# Mutations at the interface of a minibinder with a putative Burkholderiales transposase

An exposed valine marks the centre of the binding site on this putative transposase from Burkholderiales. It lies in a nonpolar strip along one helix, bordered by arginines and acidic residues. The binder is a helical protein of 88 residues. All structures and outcomes here are computed, not measured, and real binding may differ.

Target sequence: MVWAYDFVFDTTASGQQIKCLTVVDEFTRECLAIDVAGAIRSTRVIEVLSRLVSLHGAPLFMRSDNGPEFVSQAILEWISSCGIATVLNDPGKPRQNGTDESFNGKFRDECLSLEWFRSRREAVVLIESWRIHYNELRPHSSLQYLTPAEFKQQLRQDLQPAVF

Starting binder sequence: DDDDDRRRRKRRRYELRRAFVDLTEAAYSAYVRENPDAFSAAYADDDDDDDDAFYEALQSDEFTPFLIKKTRELWRRLDDFDRRRRRR

Predicted structure:
């Protein structure tokens, strides 16, 4: 199980910064979180990831596509301390691009570009509403037009009776 | 006249999203008033930290079912407006 985390930036109508930490399960396509703040420091990233590990269990791997300035040593050390491996881009095996109508592209096209947020709190509400829509209501062609929530439920049913 | 229809739809969609924000904030305020210990760790005096408490509440087990239900209602209404205007 691999989680991808990334940073997406926007502004309110008055010019205030909006910084979003996105965390996505690459297998289920579920968006586990979009944390919205004016600044996202490594301590906050660790807090968000720690909560997600507590809720969902730790993944085997984590990946980030942002530059090194957004992935501090503190974050990498915390990931390692949890027994989670960091996935580096493999030069000989680039990431499969069939999933690059990628969460962040959809997030920008379907949510951020359609909004002129008046405040950060308004952004929190509308972005969280979009995350719920993405997980619960939006069919994904990569999941044979299931939502991520439906796919997770189907996956649990397939695994339950065969505990071996 | 297509421009007038587009402006009217844009205004209605904006109003729906704004009402959704207002409803969510009101629900949060009512919940915090009735459950002061739920999200009150160290956020009481810092206005910037109030946004963090608000975000944490939206992710909580107690608030998520409300938000999912209202999100479904919002997006159904948004889709209905789009579907009505898309004729030919």
């Amino acid at each position: 199980m691999v989680w991808a985390y990334d940073f997406v930036f926007d502004t309110t109508a008055s010019g205030q910064q909006i910084k979003c930490l996105t965390v996505v399960d690459e297998f289920t396509r579920e968006c586990l979180a979009i944390d919205v703040a004016g600044a996202i420091r490594s301590t906050r990233v660790i807090e968000v990831l720690s909560r997600l590990v507590s809720l969902h269990g730790a993944p085997l791997f984590m990946r980030s596509d942002n530059g090194p300035e957004f992935v501090s040593q503190a974050i990498l050390e915390w990931i390692s301390s949890c027994g989670i491996a960091t996935v580096l881009n493999d030069p000989g095996k680039p990431r499969q691009n069939g999933t690059d109508e990628s969460f962040n592209g959809k997030f920008r096209d379907e949510c951020l570009s359609l909004e002129w947020f008046r405040s950060r709190r308004e952004a929190v509400v509308l972005i969280e509403s979009w995350r719920i829509h993405y997980n619960e209501l939006r069919p994904h062609s990569s999941l044979q037009y299931l939502t991520p929530a439906e796919f997770k439920q189907q996956l649990r049913q397939d695994l339950q009776p065969a505990v071996f | 006249d297509d421009d007038d229809d587009r402006r009217r739809r844009k205004r209605r969609r904006y109003e729906l999203r704004r009402a959704f924000v207002d409803l969510t904030e009101a629900a949060y305020s009512a919940y915090v008033r009735e459950n002061p210990d739920a999200f009150s760790a160290a956020y009481a005096d810092d206005d910037d930290d109030d946004d963090d408490a608000f975000y944490e509440a939206l992710q909580s087990d107690e608030f998520t079912p409300f938000l999912i239900k209202k999100t479904r209602e919002l997006w159904r209404r948004l889709d209905d407006f789009d579907r009505r205007r898309r004729r030919r």

Binder helices 1 and 3 converge on that valine, target V125, while helix 4 covers target I132 and H133. Every mutation is in the binder and is made on the running best, initially the starting sequence.

## 1. R18D + Y55K

Binder R18, in helix 1, pairs with target E122 but lies near the like-charged R118. Y55, in helix 3, hydrogen-bonds to the target backbone at I34 and rests against D35 and V124. R18D + Y55K appears inconsequential for predicted binding and is not kept.

D18 pairs with target R118 but now faces E122. K55 forms a salt bridge with target D35 and a hydrogen bond to the V36 backbone, yet approaches R44. At both positions, attraction and repulsion may cancel.

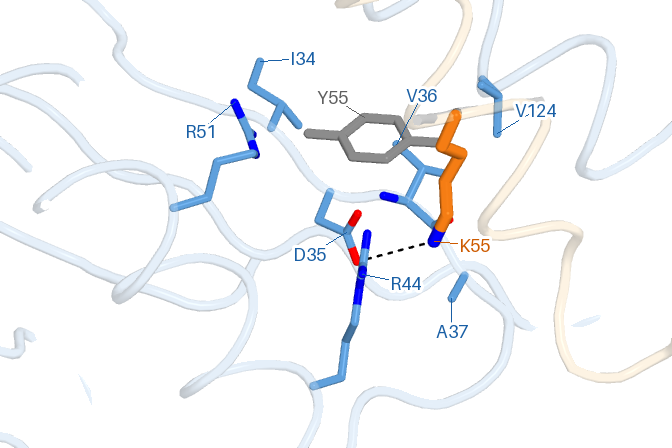
Y55K is shown with the old side chain in gray, the new one in orange, and target residues including D35, V36 and R44 in blue. In every panel, a dashed line is a polar contact in that particular model; a bond that most other predictions lack is treated as absent in the text.

## 2. F20M + L67H

Binder F20, in helix 1, covers target V125 and S129, and L67, in helix 4, meets target I132. With F20M + L67H, modelled binding gets worse, and the pair is dropped.

H67 reaches target V125, E128, S129 and I132, but M20 retains only S129. A polar imidazole may be poor compensation for losing the phenyl ring beside the valine.

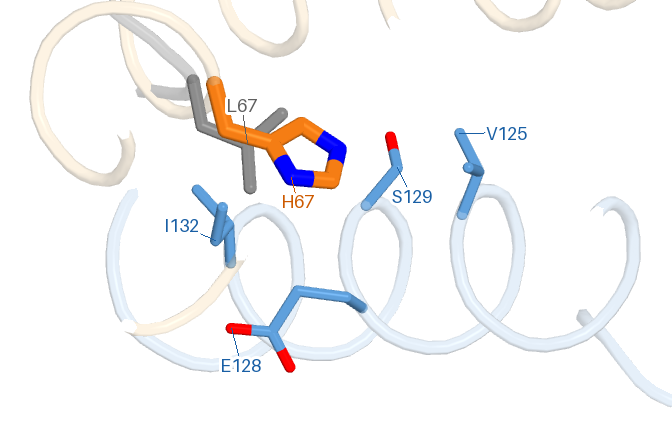
L67H is shown with target V125, E128, S129 and I132.

## 3. Y55M + L58F

In helix 3, Y55 contacts target I34, D35 and V124, while L58 lies against V125. Relative to the running best, Y55M + L58F is predicted to make a far poorer binder and is discarded.

No reliable binding arrangement emerges. Methionine cannot replace the tyrosine's hydrogen bond, and phenylalanine may crowd the valine, but the two effects cannot be separated.

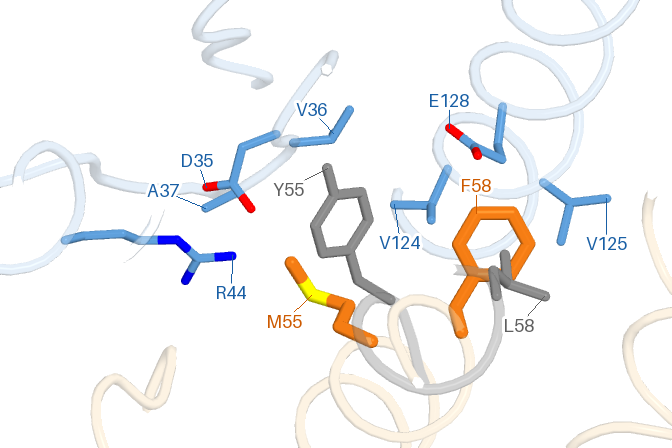
Y55M + L58F is shown with target D35, V36, V124 and V125.

## 4. E25P + R72Y

Binder E25, in helix 1, leans on target R121, and R72, in helix 4, on target L137. After E25P + R72Y, the binder is predicted to bind much more loosely, so the running best stands.

Its placement on the target becomes uncertain. Proline lacks a backbone amide hydrogen and plausibly distorts helix 1, although the tyrosine may also contribute.

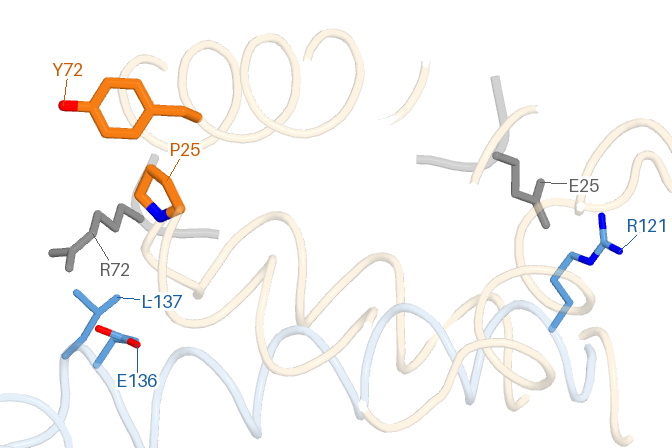
E25P + R72Y is overlaid on the earlier design's pose, beside target R121, E136 and L137.

## 5. F20L + L58R

Binder F20 and L58 approach target V125 from different helices, with F20 also touching S129. Incorporating F20L + L58R is expected to reduce affinity sharply, and neither is retained.

The complex is too uncertain to assign contacts. Arginine would put a charge against a nonpolar surface, while leucine may underfill the space left by the ring.

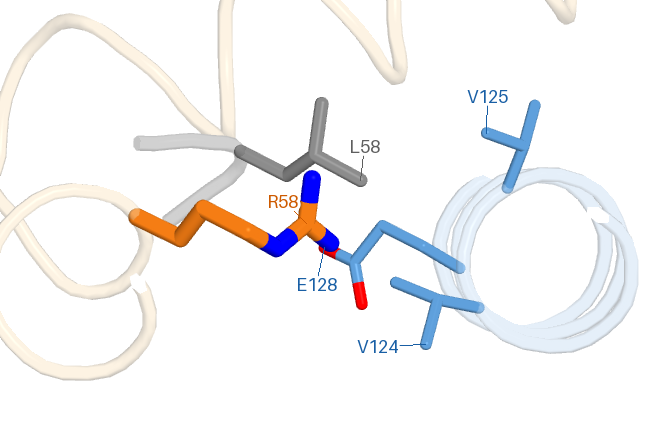
L58R is overlaid on the earlier design's pose, beside target V124, V125 and E128.

## 6. F54Y + L67E

Binder F54, in helix 3, nestles among target R121, V124 and V125, and L67 contacts I132. In the F54Y + L67E variant, the computed association is far weaker than in the running best, which stays in place.

The binder finds no well-defined position. Burying a carboxylate against target I132, near the acidic E128, is a likely cost, though this design does not isolate it.

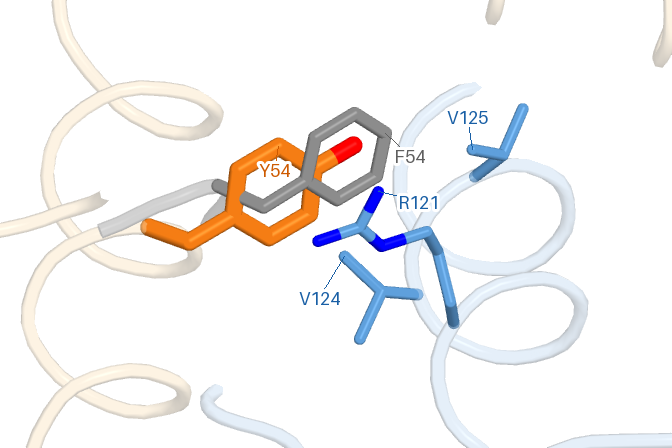
F54Y is overlaid on the earlier design's pose, beside target R121, V124 and V125.

## 7. Y55L + L67A

Binder Y55 hydrogen-bonds to the target backbone at I34, and L67 shields target I132. Y55L + L67A appears highly detrimental to predicted binding and is set aside.

No dependable interface remains. Leucine, like methionine earlier, removes the polar tip at position 55, and alanine is probably too short to cover the isoleucine.

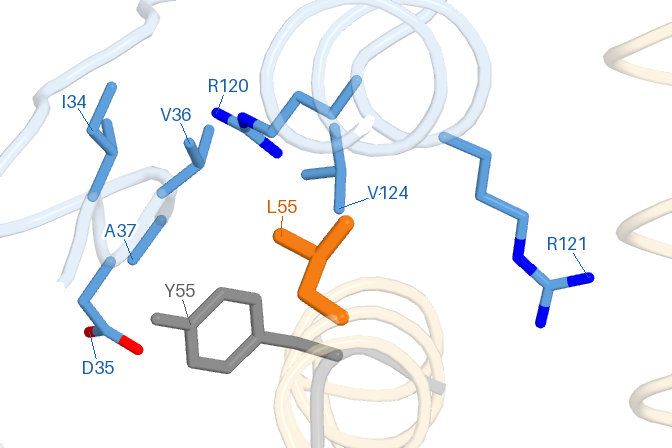
Y55L is shown with target I34, D35, V36 and V124.

## 8. D52N + Q59R

In helix 3, D52 forms a salt bridge with target R44, whereas Q59 only grazes target R51, E128 and R131. When it comes to D52N + Q59R, modelled binding stays where it was, and the running best is unchanged.

N52 gives up its salt bridge, while R59 gains one with target D35 but sits near the positive R51. These changes seem to offset each other.

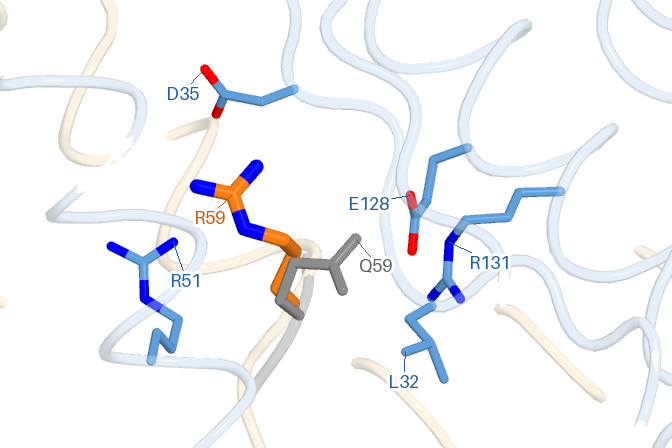
Q59R is shown with target D35, R51, E128 and R131.

## 9. R18N + T24W

In helix 1, R18 pairs with target E122, and T24 abuts target V125. Relative to the running best, R18N + T24W yields a much poorer predicted binder and is rejected.

The new contacts cannot be placed reliably. Because position 18 accepts aspartate in design 1, the likelier cause is tryptophan's bulk in a space that fits threonine.

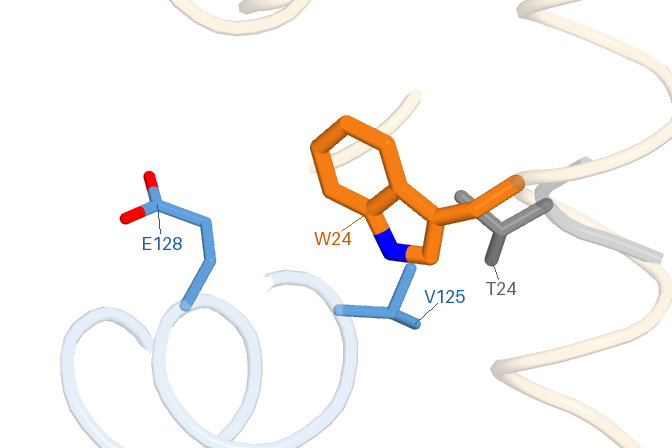
T24W is shown with target V125 and E128.

## 10. F54Y + T71M

Binder F54 contacts target R121, V124 and V125, while T71, in helix 4, sits against target I132 and H133. After F54Y + T71M, the binder is expected to bind far more loosely, and the pair is abandoned.

Its docking is poorly defined. The longer methionine might push helix 4 away, but the tyrosine hydroxyl could share responsibility.

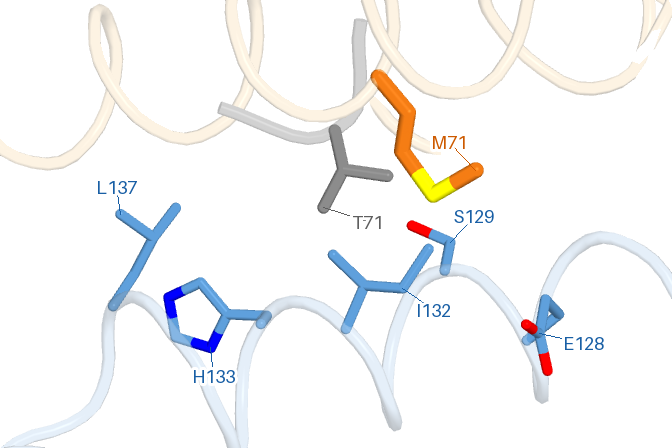
T71M is shown with target S129, I132 and H133.

## 11. F54Q + W75Y

Binder F54 covers target R121, V124 and V125, and W75, in helix 4, rests on target W130 and H133. Incorporating F54Q + W75Y is predicted to reduce affinity greatly, so neither is carried forward.

Q54 makes no persistent contact, Y75 keeps only target H133, and binder D50, D51 and D52 each lose a salt bridge. Removing the ring at position 54 may loosen this whole stretch of helix 3.

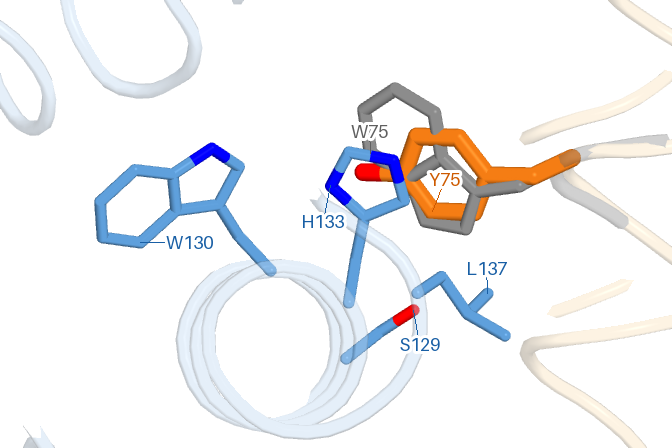
W75Y is shown with target S129, W130, H133 and L137.

## 12. Y14R + W75F

Binder Y14, in helix 1, hydrogen-bonds to target R118, and W75 meets target W130 and H133. In the Y14R + W75F variant, the computed association is stronger than in the running best, which it now replaces.

R14 only brushes target E115, F75 lies against H133, and binder R18 loses its salt bridge to target E122. These contacts do not explain the gain, and neither mutation can be credited alone.

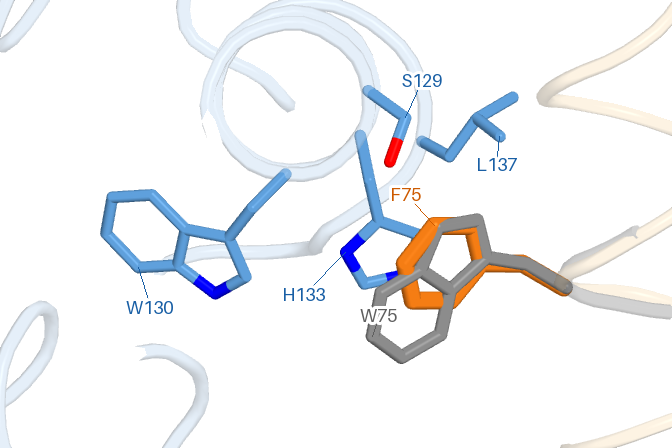
W75F is shown with target S129, W130, H133 and L137.

## 13. V21R + D46Q

Binder V21, in helix 1, fits among target E122, V125 and L126, whereas the loop residue D46 has no lasting target contact. V21R + D46Q appears severely detrimental to predicted binding and is not kept.

No trustworthy complex results. A long, charged arginine in the valine's compact nonpolar niche is the more plausible cause.

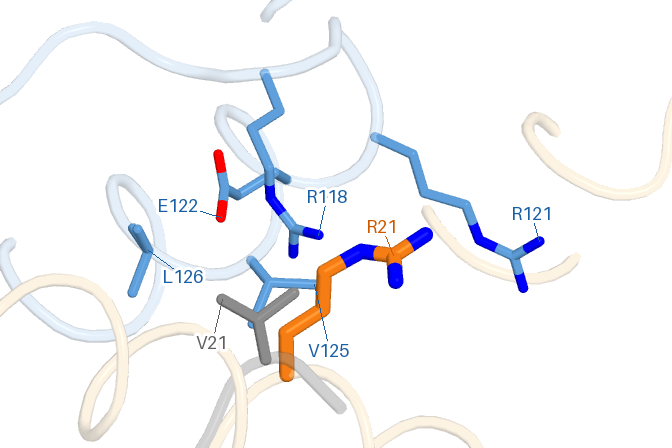
V21R is shown with target E122, V125 and L126.

## 14. Y55Q + L67F

Binder Y55 contacts target I34, D35 and V124, while L67 now only skims target E128 and I132. With Y55Q + L67F, modelled binding gets better, and this design becomes the running best.

Q55 hydrogen-bonds to target D35 and the V36 backbone while still touching V124. F67 spans target V125, E128, S129 and I132. Elsewhere, binder R14 gains a salt bridge to target E115, as do D49 and D52 to target R41. The amide probably suits the strand's exposed polar groups and the ring the nonpolar helix face, though their shares are unknown.

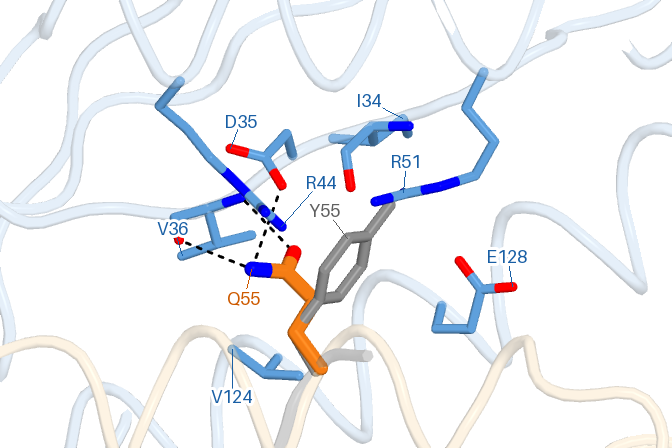
Y55Q is shown with target I34, D35, V36 and V124.

## 15. F54Y + E56Y

In helix 3, F54 lies on target R121, V124 and V125, and E56 pairs with target R44 and R51 near the acidic E47. Relative to the running best, F54Y + E56Y makes a roughly equivalent predicted binder and is not adopted.

Y54 keeps target R121 and V125, while Y56 has no stable partner. The salt bridges of E56 thus seem dispensable. Tyrosine's tolerance at position 54 also points toward L67E and T71M as the liabilities in designs 6 and 10, although the background differs.

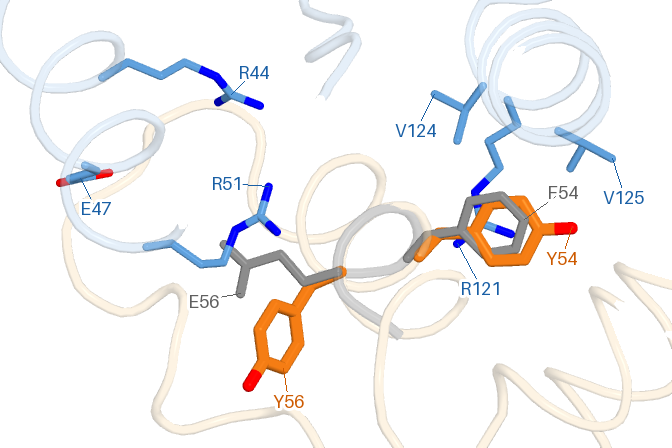
F54Y + E56Y is shown with target R44, R51, R121 and V125.

## 16. L74H + F75I

In helix 4, L74 scarcely reaches target S129, while F75 now covers S129, W130 and H133. After L74H + F75I, the binder is predicted to bind more loosely, so the running best stands.

H74 holds no contact, and I75 retains only target H133. Branched isoleucine may cover this surface less well than a flat ring, though histidine could also unsettle the helix.

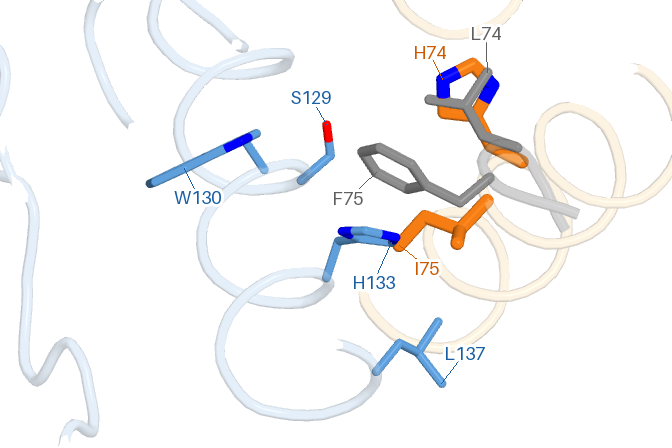
L74H + F75I is shown with target S129, W130, H133 and L137.

## The resulting binder and the target's preferences

The overall best is design 14, which carries Y14R + Y55Q + L67F + W75F and is predicted to bind better than the start, with a confidently modelled interface.

Final binder sequence: DDDDDRRRRKRRRRELRRAFVDLTEAAYSAYVRENPDAFSAAYADDDDDDDDAFQEALQSDEFTPFFIKKTRELFRRLDDFDRRRRRR

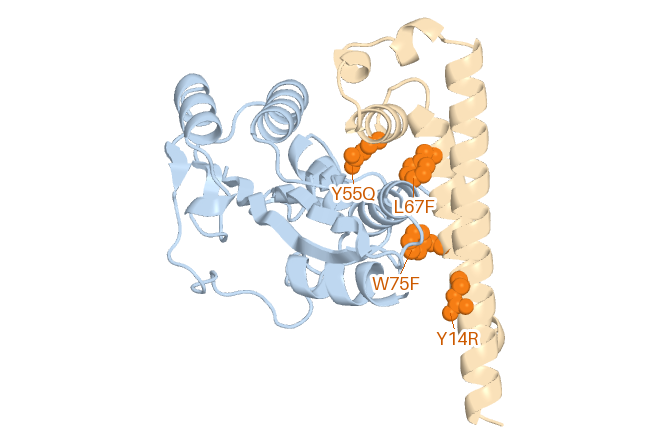
The final complex is shown with the target in pale blue, the binder in pale orange, and side chains that differ from the start as orange spheres.

The predictions favor a closely fitted, largely nonpolar enclosure of target V125, built from binder F20, V21, T24, F54 and L58. Further along the target helix, they favor phenylalanine at binder positions 67 and 75, with the compact T71 between them. Position 55 appears to need a hydrogen-bond donor that reaches the target strand around D35 and V36. At the rim, binder R14 and R17 complement target E115, and the acidic residues of helix 3 face target arginines, although several peripheral salt bridges look exchangeable.

Because the mutations come in pairs, these preferences remain inferences. The predictions argue against charge at binder positions 21, 58 and 67, extra bulk at 24, 58 and 71, loss of the ring at 20, 54 or 75, a purely nonpolar side chain at 55, and proline within helix 1.